Target, a CopG/MetJ family transcriptional regulator (residues unprefixed): MRRFGVSLPDDLARAVDSIAEELGVTRSAVVAQAVASFVQEYRGHLKSGHICLGAVLSLTEGMEAVGEIMEKYRDLIANYSHIHLGEKCISVFVVQGDGQKIGEFLMGLSEKAAKTFFTPIE

Starting antibody Fv (heavy chain H:, light chain L:, each numbered sequentially): VH: QVQLVQSGAEVKKPGSSVKVSCKASGGTFSDLLISWVRQAPGQGLEYLGYILVDPGYTRYNQKFKGRVTITADKSTSTAYMELSSLRSEDTAVYYCARNQEGESIFIPLPYWGQGTMVTVSS VL: DVVMTQSPLSLPVTLGQPASISCRSSQSLVNSNGINELYWFQQRPGQSPRRLIYKASNRDSGVPDRFSGSGSGTDFTLKISRVEAEDVGVYYCMQSLESPLTFGQGTKLEIK

Here is the predicted structure of the unmutated complex.
Amino acid sequence: MRRFGVSLPDDLARAVDSIAEELGVTRSAVVAQAVASFVQEYRGHLKSGHICLGAVLSLTEGMEAVGEIMEKYRDLIANYSHIHLGEKCISVFVVQGDGQKIGEFLMGLSEKAAKTFFTPIE
Amino acid sequence: QVQLVQSGAEVKKPGSSVKVSCKASGGTFSDLLISWVRQAPGQGLEYLGYILVDPGYTRYNQKFKGRVTITADKSTSTAYMELSSLRSEDTAVYYCARNQEGESIFIPLPYWGQGTMVTVSS
Amino acid sequence: DVVMTQSPLSLPVTLGQPASISCRSSQSLVNSNGINELYWFQQRPGQSPRRLIYKASNRDSGVPDRFSGSGSGTDFTLKISRVEAEDVGVYYCMQSLESPLTFGQGTKLEIK
């Protein structure tokens, strides 16, 4: 077990404390799980030369820029669907391709979306 | 069950416009990529452009940019192609085509409508 | 635009014999995933085009086994192992790598 300290913004530190309390775990356990998730995403899926299969969810308020990003990265997109919730749209992409290219796609979506999530499958 | 039914033949004068409809049935219209292709009598195939019905993103062959407009009406499950400033060389059969369920929307032109003859003559 | 060149433009064939149509592109059609964005269409007399082959070598549903596609990069071939009377028509290759999508000139297959 290796120990080191971190400095977090107050709001984030309070959120970590709150999650730890709700789940009945230590502050360190919450941080460890968050770091493990980040390391797994970086190490295995969003690298050049790695062929990744996954799902992308994106919450957007404007759709024109999504169309442009979809066209730019069309080679990655195995399927696309969406649901309109008032003026917001949830887009779901099934993606397959080079991990670095998927990372670029996520980046492009994140510039236009309130939230973007990536869930690797392989 | 998938069908694309296009509007009837049209005779137009030079300088006018034509708007061809393409009614889609089977599947979910908002998930479609609708393409337009034309074929002059005795000639080959020429791509005009497409619309992603949702988000309404269009891409046009630059040869026709400024003269062609592709739209979609979700309430009637109908796509439209309008060609303006008609010339005699625009005489052709105009086809719509759509993507196939179970494959990427960007795998082109699997299902074709019956075609619409547009004749431009003075 | 990517130029698609078909050969031959006219192909008379005896029933039951093989037929081969060549398609060459002005640039490689290999996409970022290593897939060839090359498609083959058949247009029977008086009908709409029908897609036969997608991504160079995959037959569409309902396309007879006698049709096969092959090739890579800039050179592609459609083969019909035994021509039947229903195969009469015009065959087009098409690329989908670059906008706009572009077609070959067509190859008219006829029974001699």
């Amino acid at each position: 077990m290796r120990r080191f300290g971190v400095s977090l913004p107050d709001d984030l530190a309070r959120a970590v404390d709150s999650i730890a309390e709700e789940l009945g775990v230590t502050r360190s356990a919450v941080v460890a799980q968050a770091v493990a998730s980040f390391v797994q995403e970086y190490r295995g899926h969003l690298k050049s030369g790695h062929i990744c299969l996954g799902a992308v969810l994106s919450l957007t308020e404007g759709m024109e820029a999504v169309g442009e990003i979809m066209e730019k990265y069309r080679d990655l997109i195995a399927n696309y669907s969406h649901i309109h919730l008032g003026e917001k749209c949830i887009s779901v992409f099934v993606v397959q391709g080079d991990g670095q290219k998927i990372g670029e796609f996520l980046m492009g979506l994140s510039e236009k979306a309130a939230k973007t999530f990536f869930t690797p499958i392989e | 069950q998938v069908q694309l039914v296009q509007s009837g033949a049209e005779v137009k004068k030079p300088g006018s416009s034509v708007k061809v409809s393409c009614k889609a049935s089977g599947g979910t219209f908002s998930d479609l990529l609708i393409s337009w292709v034309r074929q002059a009598p005795g000639q080959g195939l020429e791509y005009l452009g497409y619309i992603l019905v949702d988000p309404g993103y269009t891409r046009y062959n630059q040869k026709f940019k400024g003269r062609v407009t592709i739209t979609a009406d979700k309430s009637t499950s109908t796509a439209y192609m309008e060609l303006s400033s008609l010339r005699s060389e625009d005489t052709a059969v105009y086809y719509c085509a759509r993507n196939q369920e179970g494959e990427s929307i960007f795998i082109p032109l699997p299902y074709w409508g019956q075609g619409t003859m547009v004749t431009v003559s003075s | 635009d990517v130029v698609m060149t078909q050969s031959p433009l006219s192909l008379p064939v005896t029933l039951g014999q093989p037929a081969s149509i060549s398609c060459r592109s002005s640039q490689s059609l290999v996409n970022s995933n290593g897939i060839n964005e090359l498609y083959w269409f058949q247009q029977r007399p008086g009908q709409s085009p029908r897609r036969l082959i997608y991504k160079a070598s995959n037959r569409d549903s309902g396309v007879p086994d006698r049709f096969s596609g092959s090739g890579s990069g800039t050179d592609f071939t459609l083969k019909i192992s035994r021509v039947e009377a229903e195969d009469v028509g015009v065959y087009y290759c098409m690329q989908s790598l670059e906008s706009p999508l572009t077609f070959g000139q067509g190859t008219k297959l006829e029974i001699k």

All structures and outcomes were computed, and none was measured in an experiment.

## Variant 1: L:N33H

L:Asn33, in CDR-L1, hydrogen-bonded to the backbone of Asp75 and Gln96. Following L:N33H, the complex was predicted to be less stable. The histidine could not be placed reliably, but its ring may have been a poor substitute for the compact amide. The starting design remained the parent.

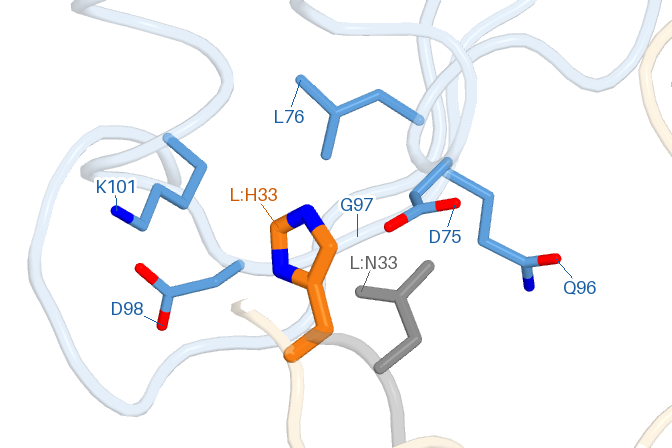
L:N33H near Asp75 and Gln96, with the old side chain gray, the new one orange and target residues blue. Only one of the repeated predictions is pictured each time, with dashes for its possible hydrogen bonds; the description keeps to bonds found in a majority of the models.

## Variant 2: H:D54P

H:Asp54, in CDR-H2, lay against His82 and His84 and hydrogen-bonded to both. The H:D54P variant showed essentially unchanged predicted binding and was not kept. Its geometry was uncertain. Since proline cannot make side-chain hydrogen bonds, those of the aspartate probably brought little net benefit.

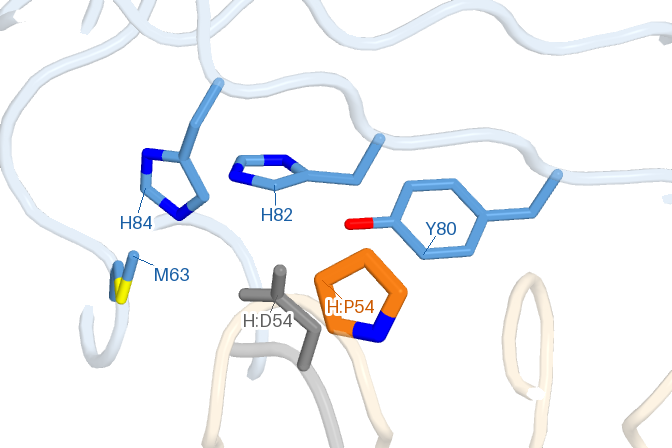
H:D54P with Tyr80, His82 and His84.

## Variant 3: L:S32E

L:Ser32, in CDR-L1, hydrogen-bonded to Asp75 through both backbone and side chain. As a result of L:S32E, predicted affinity fell, and the parent was retained. No dependable pose emerged, though a carboxylate beside Asp75 would plausibly be repelled.

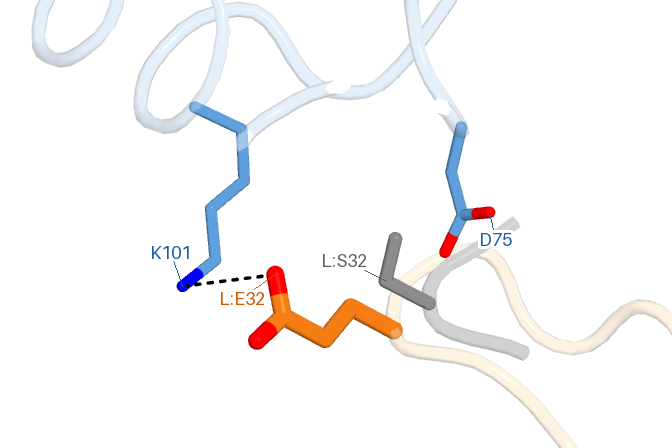
L:S32E with Asp75 and Lys101.

## Variant 4: H:D31N + H:D54N

H:Asp31, in CDR-H1, grazed Ser81 and His82, while H:Asp54 bonded to His82 and His84. The computed binding call for H:D31N + H:D54N was a gain, and this variant became the parent.

H:Asn31 rested on Ser81 and hydrogen-bonded to the His82 backbone. H:Asn54 kept the packing against His82 and the bond to His84. Nearby, H:Pro55 gained contact with Gly67, and H:Arg59 packed against its salt-bridge partner Glu71. Neutral amides, which both donate and accept hydrogen bonds, may have suited this strand better than carboxylates, but neither mutation was tested alone.

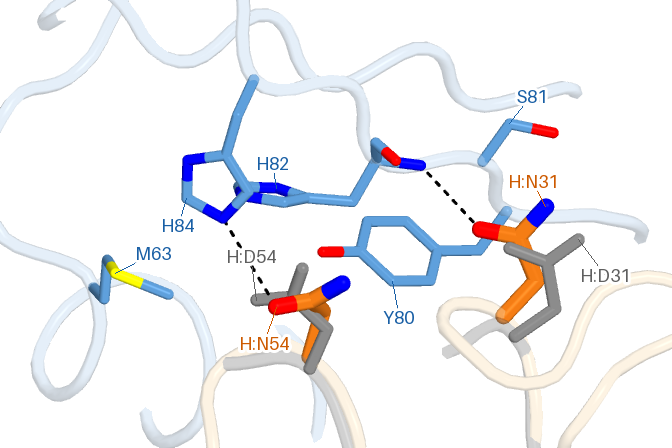
H:D31N + H:D54N with Ser81, His82 and His84.

## Variant 5: H:F106H + L:S96F

H:Phe106, in CDR-H3, lay against Met70 and Arg74, and the backbone of L:Ser96, in CDR-L3, hydrogen-bonded to Arg74. Given H:F106H + L:S96F, the antibody was expected to bind far worse, and the pair was dropped. Neither residue was modelled with confidence. A more polar ring beside Met70, crowding by the new phenylalanine, or both could have been responsible.

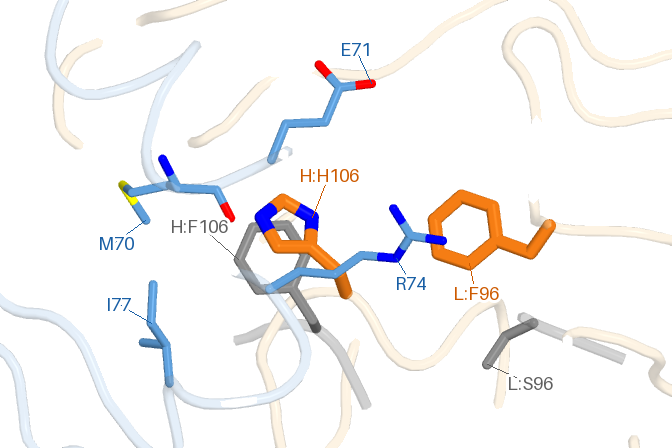
H:F106H + L:S96F with Met70, Glu71, Arg74 and Ile77.

## Variant 6: H:I105P

H:Ile105, in CDR-H3, rested against Tyr80. Predicted affinity for the H:I105P variant rose sharply, making it the parent.

Proline kept the Tyr80 contact, while H:Pro55 picked up Val66 and H:Asn54 lost its bond to His84. These small shifts did not explain so large a gain. Proline restricts the backbone and may have held the loop in its binding shape.

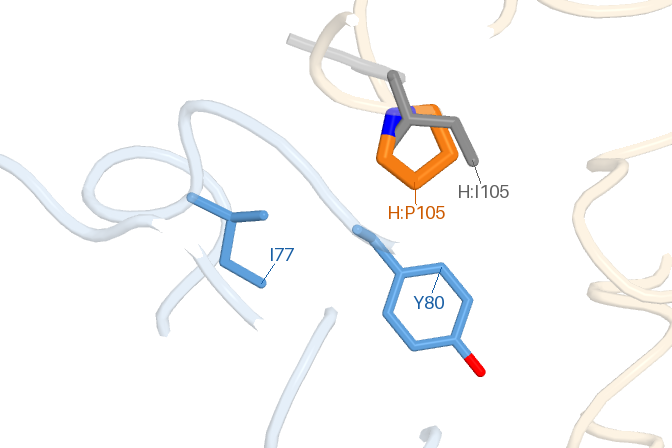
H:I105P with Ile77 and Tyr80.

## Variant 7: H:P55Y

H:Pro55, in CDR-H2, touched Gly62, Met63, Val66 and Gly67. Following H:P55Y, the modelled complex was about equally stable, so proline stayed.

Tyrosine kept those contacts, reached Thr60, Met70 and Tyr80, and hydrogen-bonded to Ser91. However, the H:Asn54 backbone lost a bond to Tyr80. The cost of accommodating the large ring may have cancelled its extra packing.

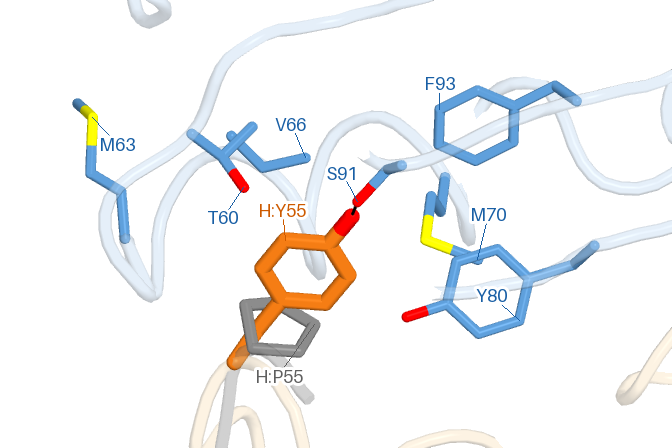
H:P55Y with Met63, Val66, Met70, Tyr80 and Ser91.

## Variant 8: H:G102D

H:Gly102, in CDR-H3, made only light contact with Asn79. The H:G102D variant showed poorer predicted binding and was set aside. Aspartate also just brushed Asn79, so the contacts offered no explanation. The loop may have needed glycine's backbone freedom or disfavored the added charge.

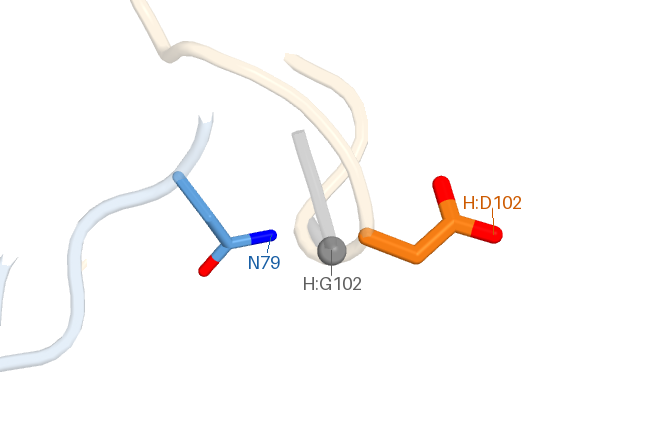
H:G102D with Asn79.

## Variant 9: L:S99R

L:Ser99, in CDR-L3, had no consistent contact with the target. As a result of L:S99R, predicted affinity was gained, and the mutation was carried forward.

Arginine packed against Glu71 and Arg74 and formed a salt bridge with Glu71. This new reach apparently outweighed the nearby positive charge of Arg74 and the loss of hydrogen bonds from H:Tyr57 to Glu71 and from L:Ser96 to Arg74.

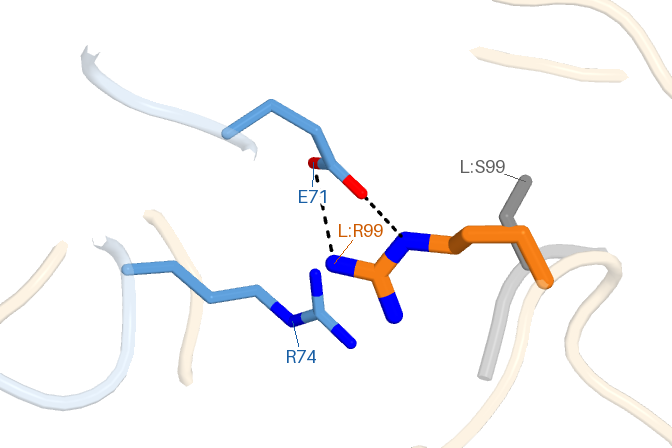
L:S99R with Glu71 and Arg74.

## Variant 10: H:F106L

In this parent, H:Phe106 covered the helical residues Met70, Glu71 and Arg74. The computed binding call for H:F106L was a large loss, so phenylalanine was retained.

Leucine still touched Met70 and Arg74 but missed Glu71, and H:Ser104 lost its bond to the Ile77 backbone and its packing against Ala78. Hydrophobicity alone seemed insufficient: the broad, flat ring probably both covered the helix and braced the loop.

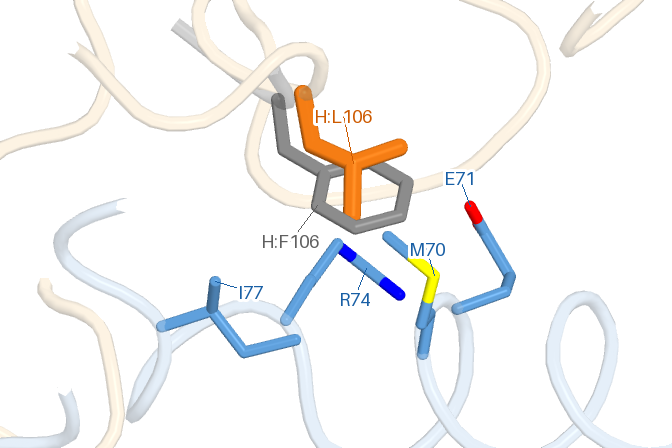
H:F106L with Met70, Glu71, Arg74 and Ile77.

## Variant 11: H:S104T

H:Ser104, in CDR-H3, hydrogen-bonded to the Ile77 backbone and lay against Ala78, pairing with it backbone to backbone. Given H:S104T, the antibody was expected to bind worse, and serine stayed. Threonine preserved these interactions and added packing against Ile77, leaving the loss unexplained by contacts. Its β-branched side chain may have strained the closely fitted loop.

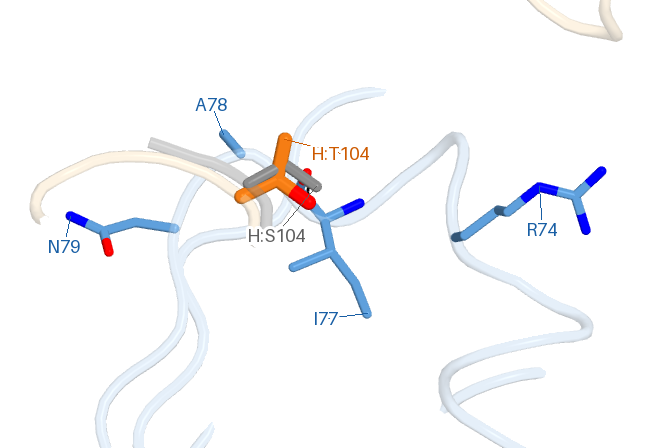
H:S104T with Ile77 and Ala78.

## Variant 12: H:N54G

H:Asn54 leaned on His82, and its backbone hydrogen-bonded to Tyr80. Predicted affinity for the H:N54G variant went up, and it became the parent.

Glycine only skimmed Met63, Tyr80 and His82, but neighboring H:Pro55 gained a backbone-to-backbone bond with Glu64 while leaving Val66. Glycine probably let CDR-H2 settle differently against the helix. Together with the neutral result for proline, this suggested that position 54 did not need a polar side chain.

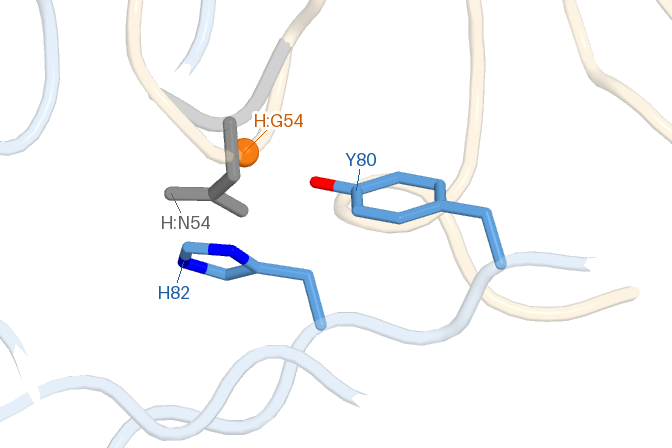
H:N54G with Tyr80 and His82.

## Variant 13: L:S32M

L:Ser32 still held Asp75 through its backbone and hydroxyl. Following L:S32M, the complex was predicted to be about as stable as before, and the parent stood. Methionine kept the backbone bond and packed against Asp75 and Lys101, perhaps compensating for the missing hydroxyl. That pointed to charge, more than size, as glutamate's earlier problem.

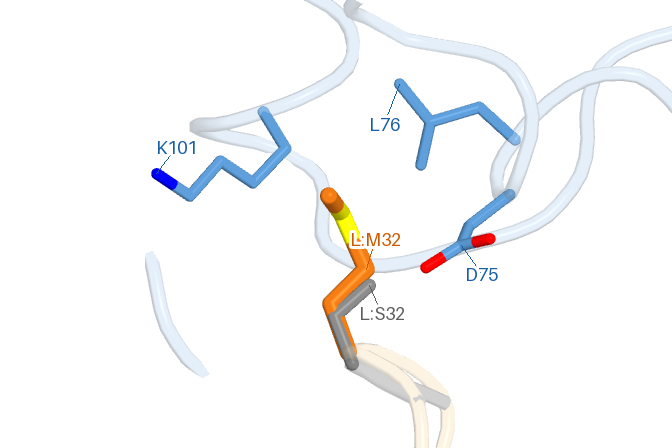
L:S32M with Asp75 and Lys101.

## Variant 14: H:P55Y + H:F106D

H:Pro55 touched Met63 and Gly67 and bonded to the Glu64 backbone, while H:Phe106 covered Met70, Glu71 and Arg74. The H:P55Y + H:F106D variant showed poorer computed binding and was discarded.

Tyrosine again packed widely and bonded to Ser91. Aspartate formed a salt bridge with Arg74, but lost Met70 and Glu71 and sat near the like-charged Asp75. Because H:P55Y alone had been neutral in an earlier parent, replacing the phenylalanine was the likelier cause.

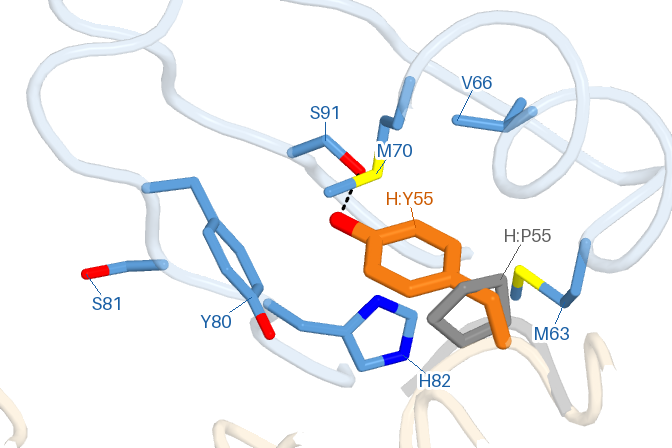
H:P55Y with Met63, Val66, Met70, Tyr80 and Ser91.

## Variant 15: H:E103Q + H:S104N

H:Glu103, in CDR-H3, lightly touched Ala78, Asn79 and Tyr80, and H:Ser104 bonded to the Ile77 and Ala78 backbones. As a result of H:E103Q + H:S104N, predicted affinity was neither clearly gained nor lost, and the pair was not kept.

Glutamine remained peripheral. Asparagine preserved serine's bonds and added one to the Arg74 backbone, while H:Gly102 lost its bond to Asn79. These changes may have balanced, though the mutations were not separated.

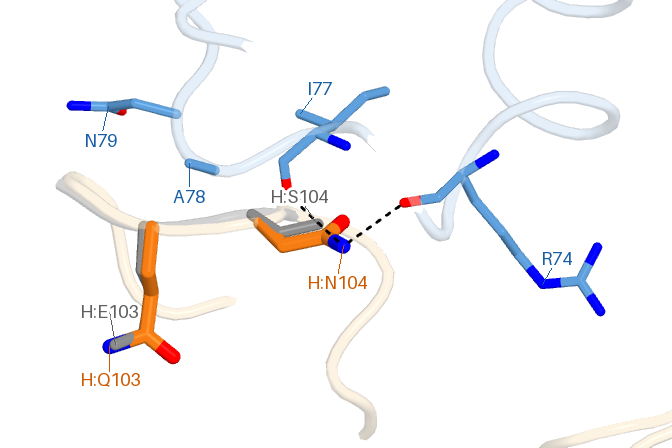
H:E103Q + H:S104N with Arg74, Ile77, Ala78 and Asn79.

## Final design and target preferences

Variant 12 ranked highest, with predicted binding far better than that of the start. It differed from the start by H:D31N + H:D54G + H:I105P + L:S99R.

Final sequence: VH: QVQLVQSGAEVKKPGSSVKVSCKASGGTFSNLLISWVRQAPGQGLEYLGYILVGPGYTRYNQKFKGRVTITADKSTSTAYMELSSLRSEDTAVYYCARNQEGESPFIPLPYWGQGTMVTVSS VL: DVVMTQSPLSLPVTLGQPASISCRSSQSLVNSNGINELYWFQQRPGQSPRRLIYKASNRDSGVPDRFSGSGSGTDFTLKISRVEAEDVGVYYCMQSLERPLTFGQGTKLEIK

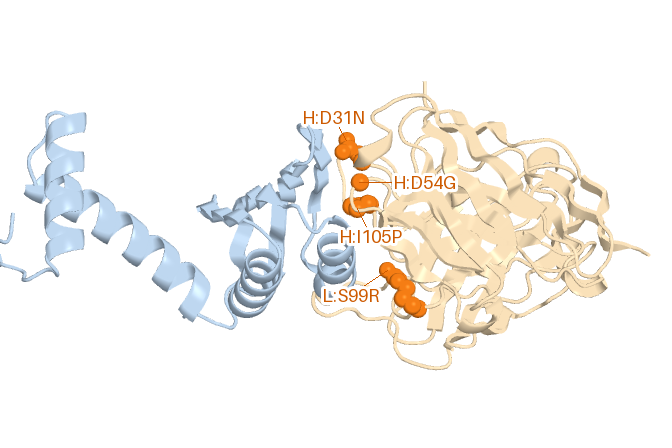
The final complex, with the target pale blue, the binder pale orange and side chains that differ from the start as orange spheres.

The predictions favored an interface centered on CDR-H3: phenylalanine at H:106 over Met70, Glu71 and Arg74, proline at H:105 against Tyr80, a small polar residue at H:104 bonding to the target backbone, and glycine at H:102. They also favored glycine at H:54 and, on the evidence of a paired mutation only, asparagine at H:31 beside His82.

Glu71 was best served in the models by positive and hydrogen-bonding partners, with L:Arg99 joining the unvaried H:Arg59 and H:Tyr50. Around Asp75, the predictions preferred an uncharged residue at L:32 and asparagine over histidine at L:33.

They argued against replacing H:Phe106, adding β-branching at H:104, or placing acidic residues at L:32 or H:102. Extra bulk at H:55 or L:32 enlarged the contact area without improving predicted binding.